# Substitutions in a minibinder against a Campylobacter excinuclease ATPase subunit

The target is a Campylobacter protein annotated as an excinuclease ATPase subunit, and the sequence used here may represent a single domain. Its binding site comprises the N-terminal helix, a strand, nearby loops and part of a second helix.

Target sequence: MKRILAVLLLICSFSAAKDEFYEHDIASALESKFAKKYLLKDISLQFSKQTDEELEPVKSQRRSNKYRAVEEDSFGDAVKDPRENNYKESCEYVFVKVLVDLQTAAKNAGKNSVVNIQGNFKDKLLDSKDKFQCVVGNMATAVALKANLK

Starting 93-residue binder: DEELEEAVKAFVAEMFDVDDDIELEVEVLDDGIILVYASNGERFVADEDGNIFMFDEDGNVKQKYDVEEQTVYEVKEDEEVNPYLDYYYNLFQ

Here is the predicted structure of the unmutated complex.
């Protein structure tokens, strides 16, 4: 009963869920506190499709409810509202975690790099060297990427 | 309890990106374990700590919601995520 209540507390909203698609700067994410903490140093990343060379494909996706909450001071005034910048922090967190998944796959395959990194949500492809896709739903922020191991 | 079951369905559907045309049914066990049946053959188990394991229709764990990280991630083929996964999957009969 208490454990079930804990799951319910994580489910915050009854609003009709509509996914919002955002694009955020890859450069900002790579300079973030998350990139500094989590990215592997020995596996290089190359964004946007550069070659049709036959290379091992890889993909990964994650969903998270972290870094999505409004933070308020003791008077009820918002000091941090993720909606004001299109959930940039949450998006950068998930993007970095997905990049680590891809780097880990490269390392486990004995490869040195993850190349041709592109956004890969179902019906929405994003091929960009500067931007990544982020999907913000009612309860979760998601990033899905595909790439090749080299 | 219908309210709890609907909350569990909503959470699983959102966090695991379950398609809108997939029906979910919830079974709450006495020890705090929650079973979720998806009409596509997928199965979800919430343990008493709040972790959730997603099994494909063949009984392979594919995704995990980690309560400490508050994230769903893809489980690798060789990753040992929980020593009780076979027990959990057998709860679905």
């Amino acid at each position: 009963m208490k454990r079930i209540l804990a799951v319910l507390l994580l489910i915050c909203s009854f609003s009709a869920a509509k996914d919002e698609f955002y694009e955020h700067d890859i450069a900002s994410a790579l300079e973030s506190k998350f990139a500094k903490k989590y990215l592997l140093k020995d596996i290089s990343l190359q964004f946007s499709k550069q070659t049709d060379e036959e290379l091992e494909p890889v993909k990964s996706q994650r969903r998270s409810n972290k870094y999505r909450a409004v933070e308020e001071d003791s008077f009820g005034d918002a000091v941090k509202d993720p909606r004001e910048n299109n959930y940039k922090e949450s998006c950068e967190y998930v993007f970095v975690k997905v990049l680590v998944d891809l780097q880990t796959a490269a390392k486990n395959a004995g490869k040195n790099s993850v190349v041709n990194i592109q956004g890969n949500f179902k019906d929405k492809l994003l091929d960009s060297k500067d931007k990544f896709q982020c999907v913000v739903g009612n309860m979760a922020t998601a990033v899905a990427l595909k790439a090749n191991l080299k | 309890d219908e309210e709890l079951e609907e909350a569990v369905k909503a959470f699983v559907a959102e966090m695991f990106d379950v398609d809108d045309d997939i029906e979910l049914e919830v079974e709450v066990l006495d020890d705090g374990i929650i079973l979720v049946y998806a009409s596509n053959g997928e199965r979800f188990v919430a343990d008493e700590d709040g972790n959730i394991f997603m099994f494909d229709e063949d009984g392979n764990v594919k995704q995990k919601y980690d309560v400490e990280e508050q994230t769903v991630y893809e489980v690798k083929e060789d990753e040992e995520v929980n020593p009780y996964l076979d027990y959990y999957y057998n709860l679905f009969q």

Each variant is compared with the baseline, the best design up to that point. All structures and effects are computational predictions, and none has been confirmed by experiment.

## 1. F16W

Binder F16, in helix 1, only grazes target R63. As a result of F16W, predicted affinity is lost, and the baseline stands. The tryptophan finds no lasting contact, and binder M15 and T71 lose their packing against target A140 and Y93, respectively. The larger ring may disturb its neighbours.

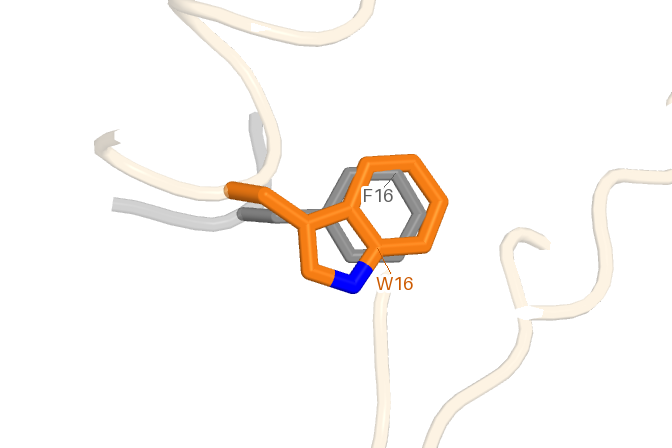
F16W, with the old side chain in gray and the new in orange; target residues, blue in close-ups, are too distant to appear here. Here and below, any dashes link polar atoms that lie close in one sampled model; only those that persist from model to model count as bonds in the text.

## 2. E48Q, E69Q and Y73E

In the binder's loops, E48 has no stable target contact and E69 hydrogen-bonds to target Y93. Binder Y73, in strand 6, rests against target R62. The variant should bind far less avidly than the baseline and is discarded. No reliable binding mode emerges. Losing the aromatic contact may contribute, but the three effects cannot be separated.

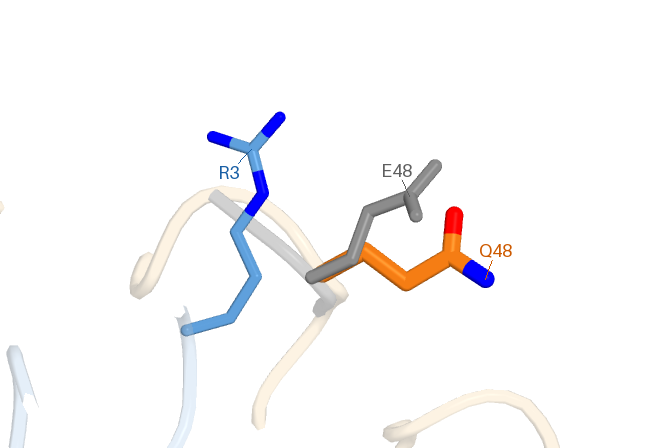
E48Q overlaid on the baseline pose, with target R3.

## 3. E14F and E48A

Binder E14, in helix 1, lies against target G137–M139 and hydrogen-bonds to that loop's backbone, close to the like-charged target D19. Binder E48 has no persistent partner. With both substitutions present, the predicted hold loosens greatly, and neither is kept. The complex becomes uncertain, plausibly because phenylalanine cannot replace the glutamate's hydrogen bonds.

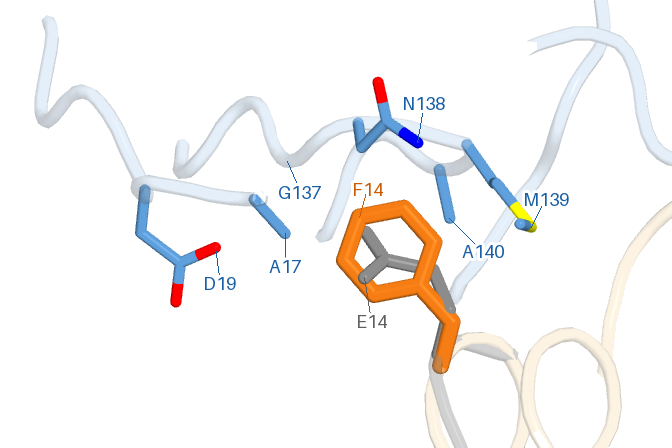
E14F overlaid on the baseline pose, with target D19 and G137–A140.

## 4. Q70D and T71I

In binder strand 6, Q70 bonds through its backbone to target S64 and N65 and touches target K66, while T71 lies against target S64 and Y93. Placed in the baseline, the pair shifts predicted binding very unfavorably and is dropped. The binder cannot be placed with confidence. Aspartate's low strand propensity or isoleucine's extra bulk could be responsible.

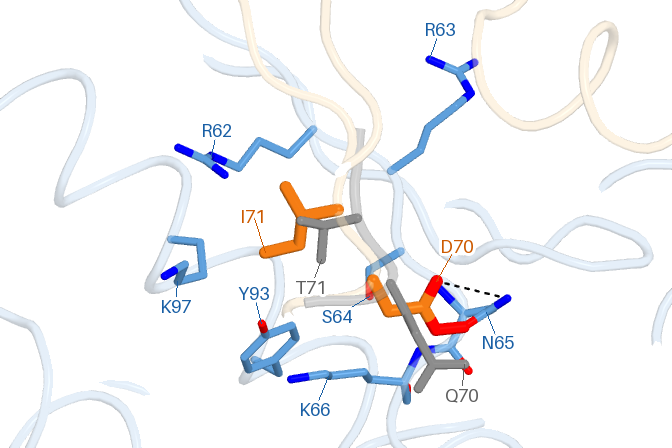
Q70D and T71I, with target R62–K66, Y93 and K97.

## 5. E74F

Binder E74, also in strand 6, makes marginal contact with target Q61. Following E74F, the binder is predicted to bind more tightly and becomes the baseline. The ring now lies against Q61, probably offering a broader packing surface than glutamate. Binder L4, F11 and E14 gain contacts with target L5, M139 and A140, respectively, although binder E69 loses its hydrogen bond to target Y93.

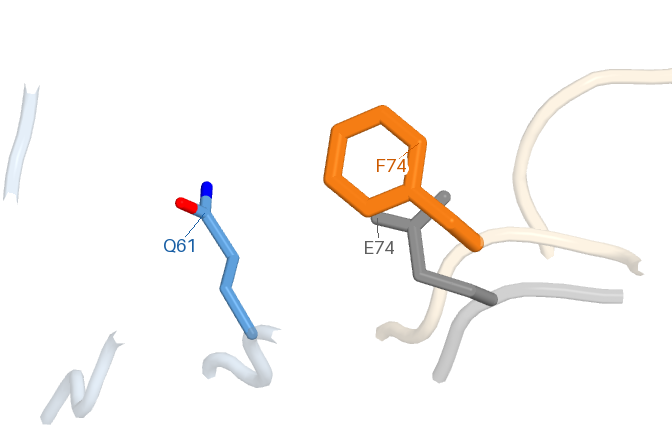
E74F, with target Q61.

## 6. V67F and N82S

Neither of these binder loop residues engages the target consistently. Together, the substitutions render the binder more potent in predicted binding, and both are carried forward. Binder F67 reaches target R3 and binder I34 meets target M1, while a hydrogen bond from binder Q70 to target N65 is lost. Since binder S82 finds no partner, added packing at the target's N terminus is the likelier explanation, although neither substitution is tested alone.

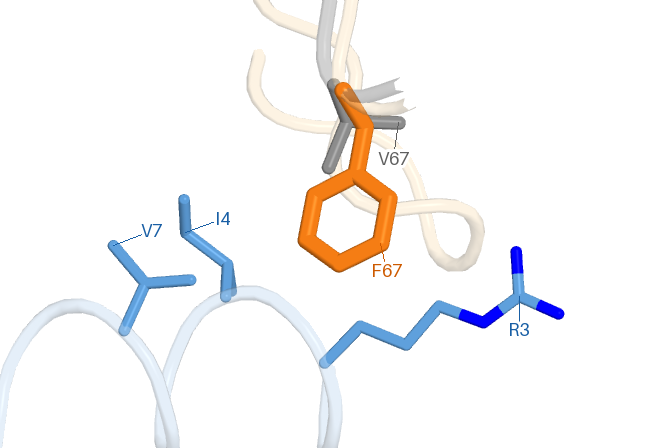
V67F, with target R3, I4 and V7.

## 7. K76F

Binder K76 occupies a loop and has no lasting target contact. As a result of K76F, predicted affinity is neither appreciably gained nor lost, so the baseline keeps lysine. The phenylalanine is equally unengaged, suggesting that an aromatic ring adds little without a surface to rest on.

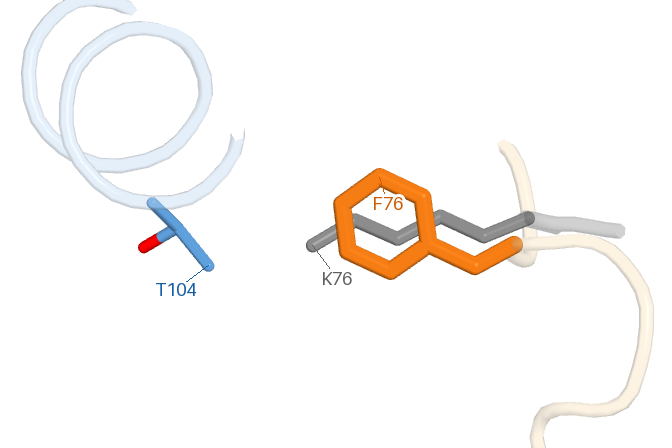
K76F, with target T104.

## 8. E14L and T71W

Binder E14 now hydrogen-bonds to the backbone of target N138–A140. Binder T71 hydrogen-bonds to target R62 and sits against target S64 and Y93. The variant should bind far less avidly than the baseline and is set aside. No dependable arrangement is found. Both substitutions remove hydrogen-bonding groups, and tryptophan may also crowd the strand.

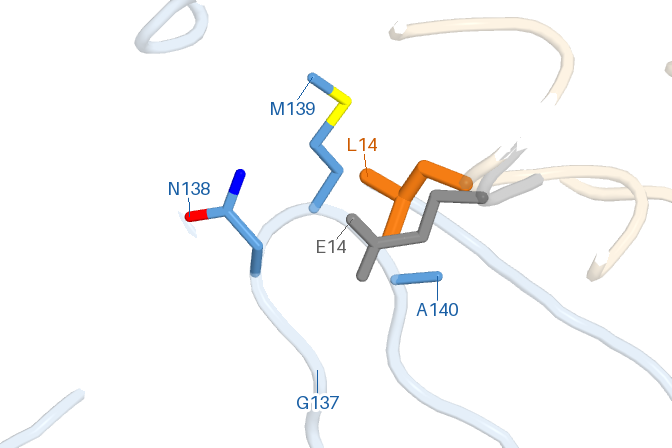
E14L overlaid on the baseline pose, with target G137–A140.

## 9. T71W and Y73Q

Binder T71 and Y73 both engage target R62, through a hydrogen bond and packing, respectively. With these substitutions, the modelled hold loosens sharply, and the baseline stays. The binder's placement is unresolved. Every variant replacing T71 so far fares badly, consistent with a need for a small polar residue, though each carries a second change.

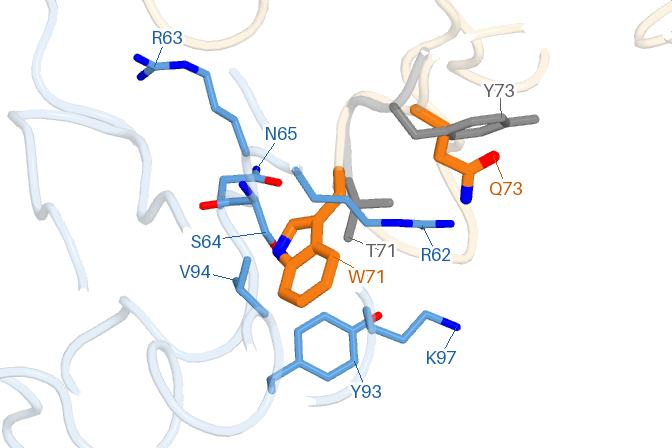
T71W and Y73Q overlaid on the baseline pose, with target R62–N65, Y93 and K97.

## 10. F11I and Y65M

Binder F11, in helix 1, contacts target L8, I11 and N65. Binder Y65, in strand 5, touches and hydrogen-bonds to that same asparagine. Introduced into the baseline, the pair shifts computed binding very unfavorably and is not retained. No convincing complex results. Losing either ring could leave a packing gap, and methionine also lacks the tyrosine hydroxyl.

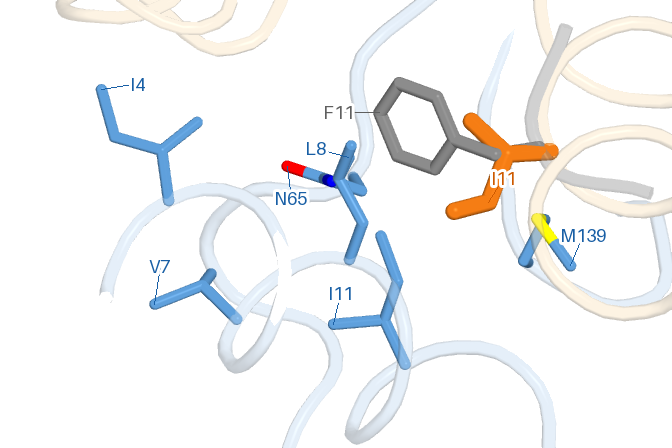
F11I, with target V7, L8, I11, N65 and M139.

## 11. M15F

Binder M15, in helix 1, fits against target S64, N65 and A140. Following M15F, the binder is expected to bind much less tightly, so methionine stays. The ring keeps those partners and adds target M139, but binder T71 loses its hydrogen bond to target R62 and its contact with target Y93. A rigid ring may therefore unsettle the strand contacts where a flexible chain fits.

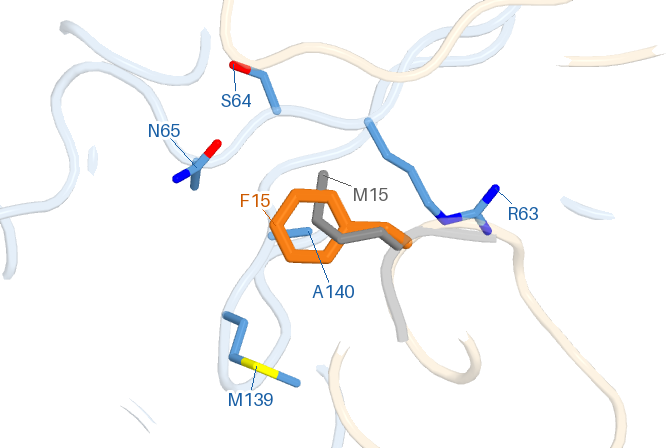
M15F, with target R63–N65, M139 and A140.

## 12. E3A, F67M and V72S

Binder E3, in helix 1, has no regular target partner, and binder F67 touches target R3. Binder V72, in strand 6, pairs backbone to backbone with target R63. The substitutions render the binder more potent in modelled binding, and all enter the baseline. Binder M67 contacts both target R3 and V7, while binder S72 preserves the backbone bond. Binder M15 exchanges target N65 and A140 for R63. Methionine's flexibility may suit the target helix, but its contribution is not isolated.

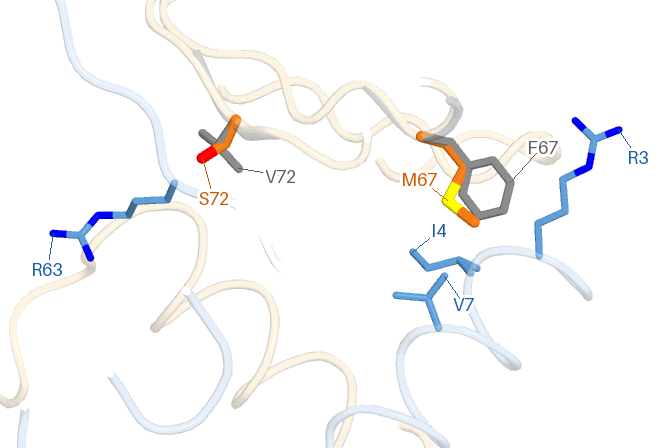
F67M and V72S, with target R3, I4, V7 and R63.

## 13. M15A, E48R and F74K

Binder M15 lies against target R63 and S64, binder E48 now shares a backbone hydrogen bond with target M1, and binder F74 rests on target Q61. As a result of these substitutions, much predicted affinity is lost, and the variant is discarded. Its binding mode is uncertain. Removing packing at both binder positions 15 and 74 is a plausible cause, though the charge reversal may also matter.

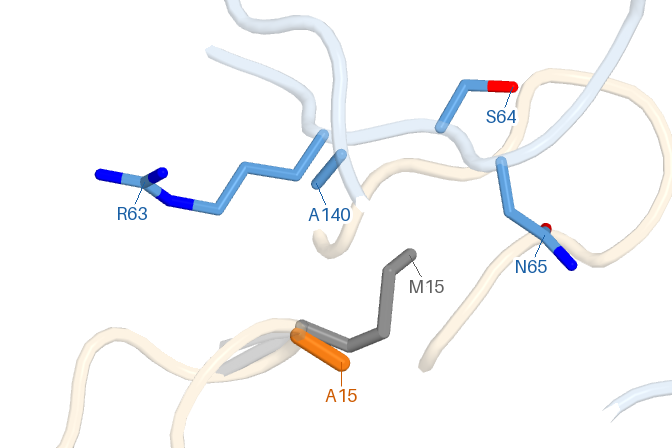
M15A overlaid on the baseline pose, with target R63–N65 and A140.

## 14. E14K

Binder E14 nestles against target G137–A140, hydrogen-bonding to the loop's backbone. With E14K, the binder should bind less avidly than the baseline, which is retained. Lysine touches only target M139 and makes none of those bonds. This single substitution supports the inference that the loop prefers an acceptor for its backbone NH groups.

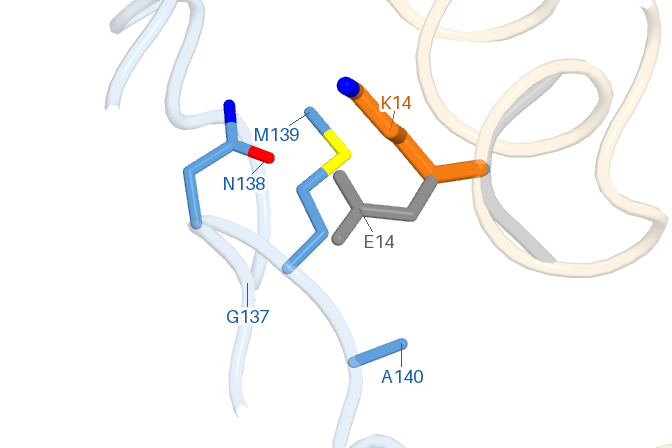
E14K, with target G137–A140.

## 15. F11G, E14W and E48D

Binder F11 contacts target V7, I11, N65 and M139, while binder E14 and E48 bond to the backbone of target N138–A140 and M1, respectively. With all three replaced, the predicted hold loosens greatly, and the baseline stands. Glycine only brushes target I11 and M139, and aspartate scarcely reaches target M1. Tryptophan lies along the loop without bonding to it, although its backbone bonds to target R63. Lost packing and lost hydrogen bonds probably both contribute.

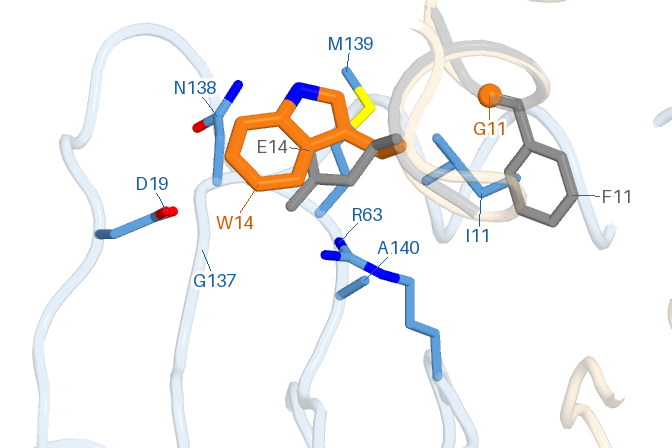
E14W and F11G, with target I11, R63 and G137–A140.

## 16. I52L

Binder I52, in strand 4, makes no sustained target contact. Placed in the baseline, I52L leaves predicted binding about where it was and is not adopted. Leucine likewise has no partner, which may explain the tolerance. Elsewhere, binder L4 regains target L5 while binder F11 loses target V7.

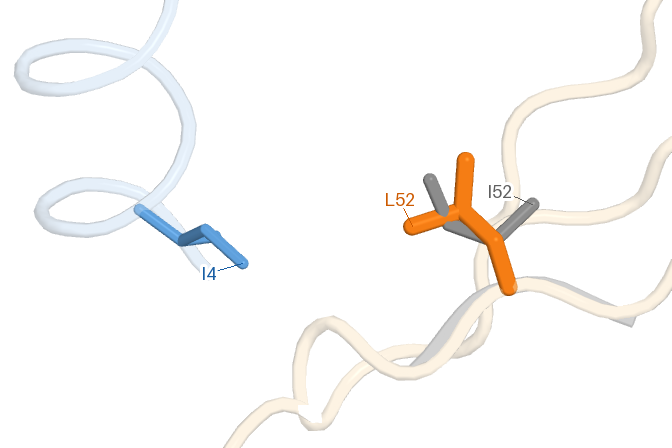
I52L, with target I4.

## What the predictions favor

The best design is variant 12, which carries E3A, V67M, V72S, E74F and N82S relative to the start. It is predicted to bind far better than the starting binder, with a confidently modelled interface.

Final sequence: DEALEEAVKAFVAEMFDVDDDIELEVEVLDDGIILVYASNGERFVADEDGNIFMFDEDGNVKQKYDMEEQTSYFVKEDEEVSPYLDYYYNLFQ

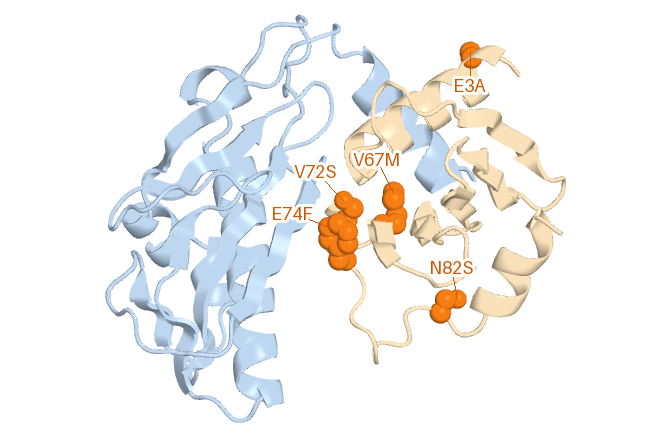
The final complex, with the target in pale blue, the binder in pale orange and side chains that differ from the start as orange spheres.

On binder helix 1, the predictions favor an aromatic residue at 11 against target V7, I11 and M139, a glutamate at 14 to bond with the backbone of target N138–A140, and a flexible methionine at 15. Single substitutions support the last two preferences. Binder D17 forms salt bridges with target R63 and K122 but is never varied.

Binder strand 6 pairs with target R63–N65 through the backbone at 70 and 72, and either valine or serine at 72 supports that pairing. A phenylalanine at binder 74, against target Q61, improves predicted binding on its own. Combined variants more tentatively favor binder Q70, a small polar T71, tyrosines at 65 and 73, an acidic E69 near target R62 and K97, and a hydrophobic side chain at binder 67 long enough to reach the target's N-terminal helix.

The predictions argue against added aromatic bulk at binder 15 and 16, and probably 71, as well as lysine at 14 and, less certainly, smaller residues at 11. Hydrophobic substitutions that do not reach the target, as at binder 52 and 76, bring no predicted benefit.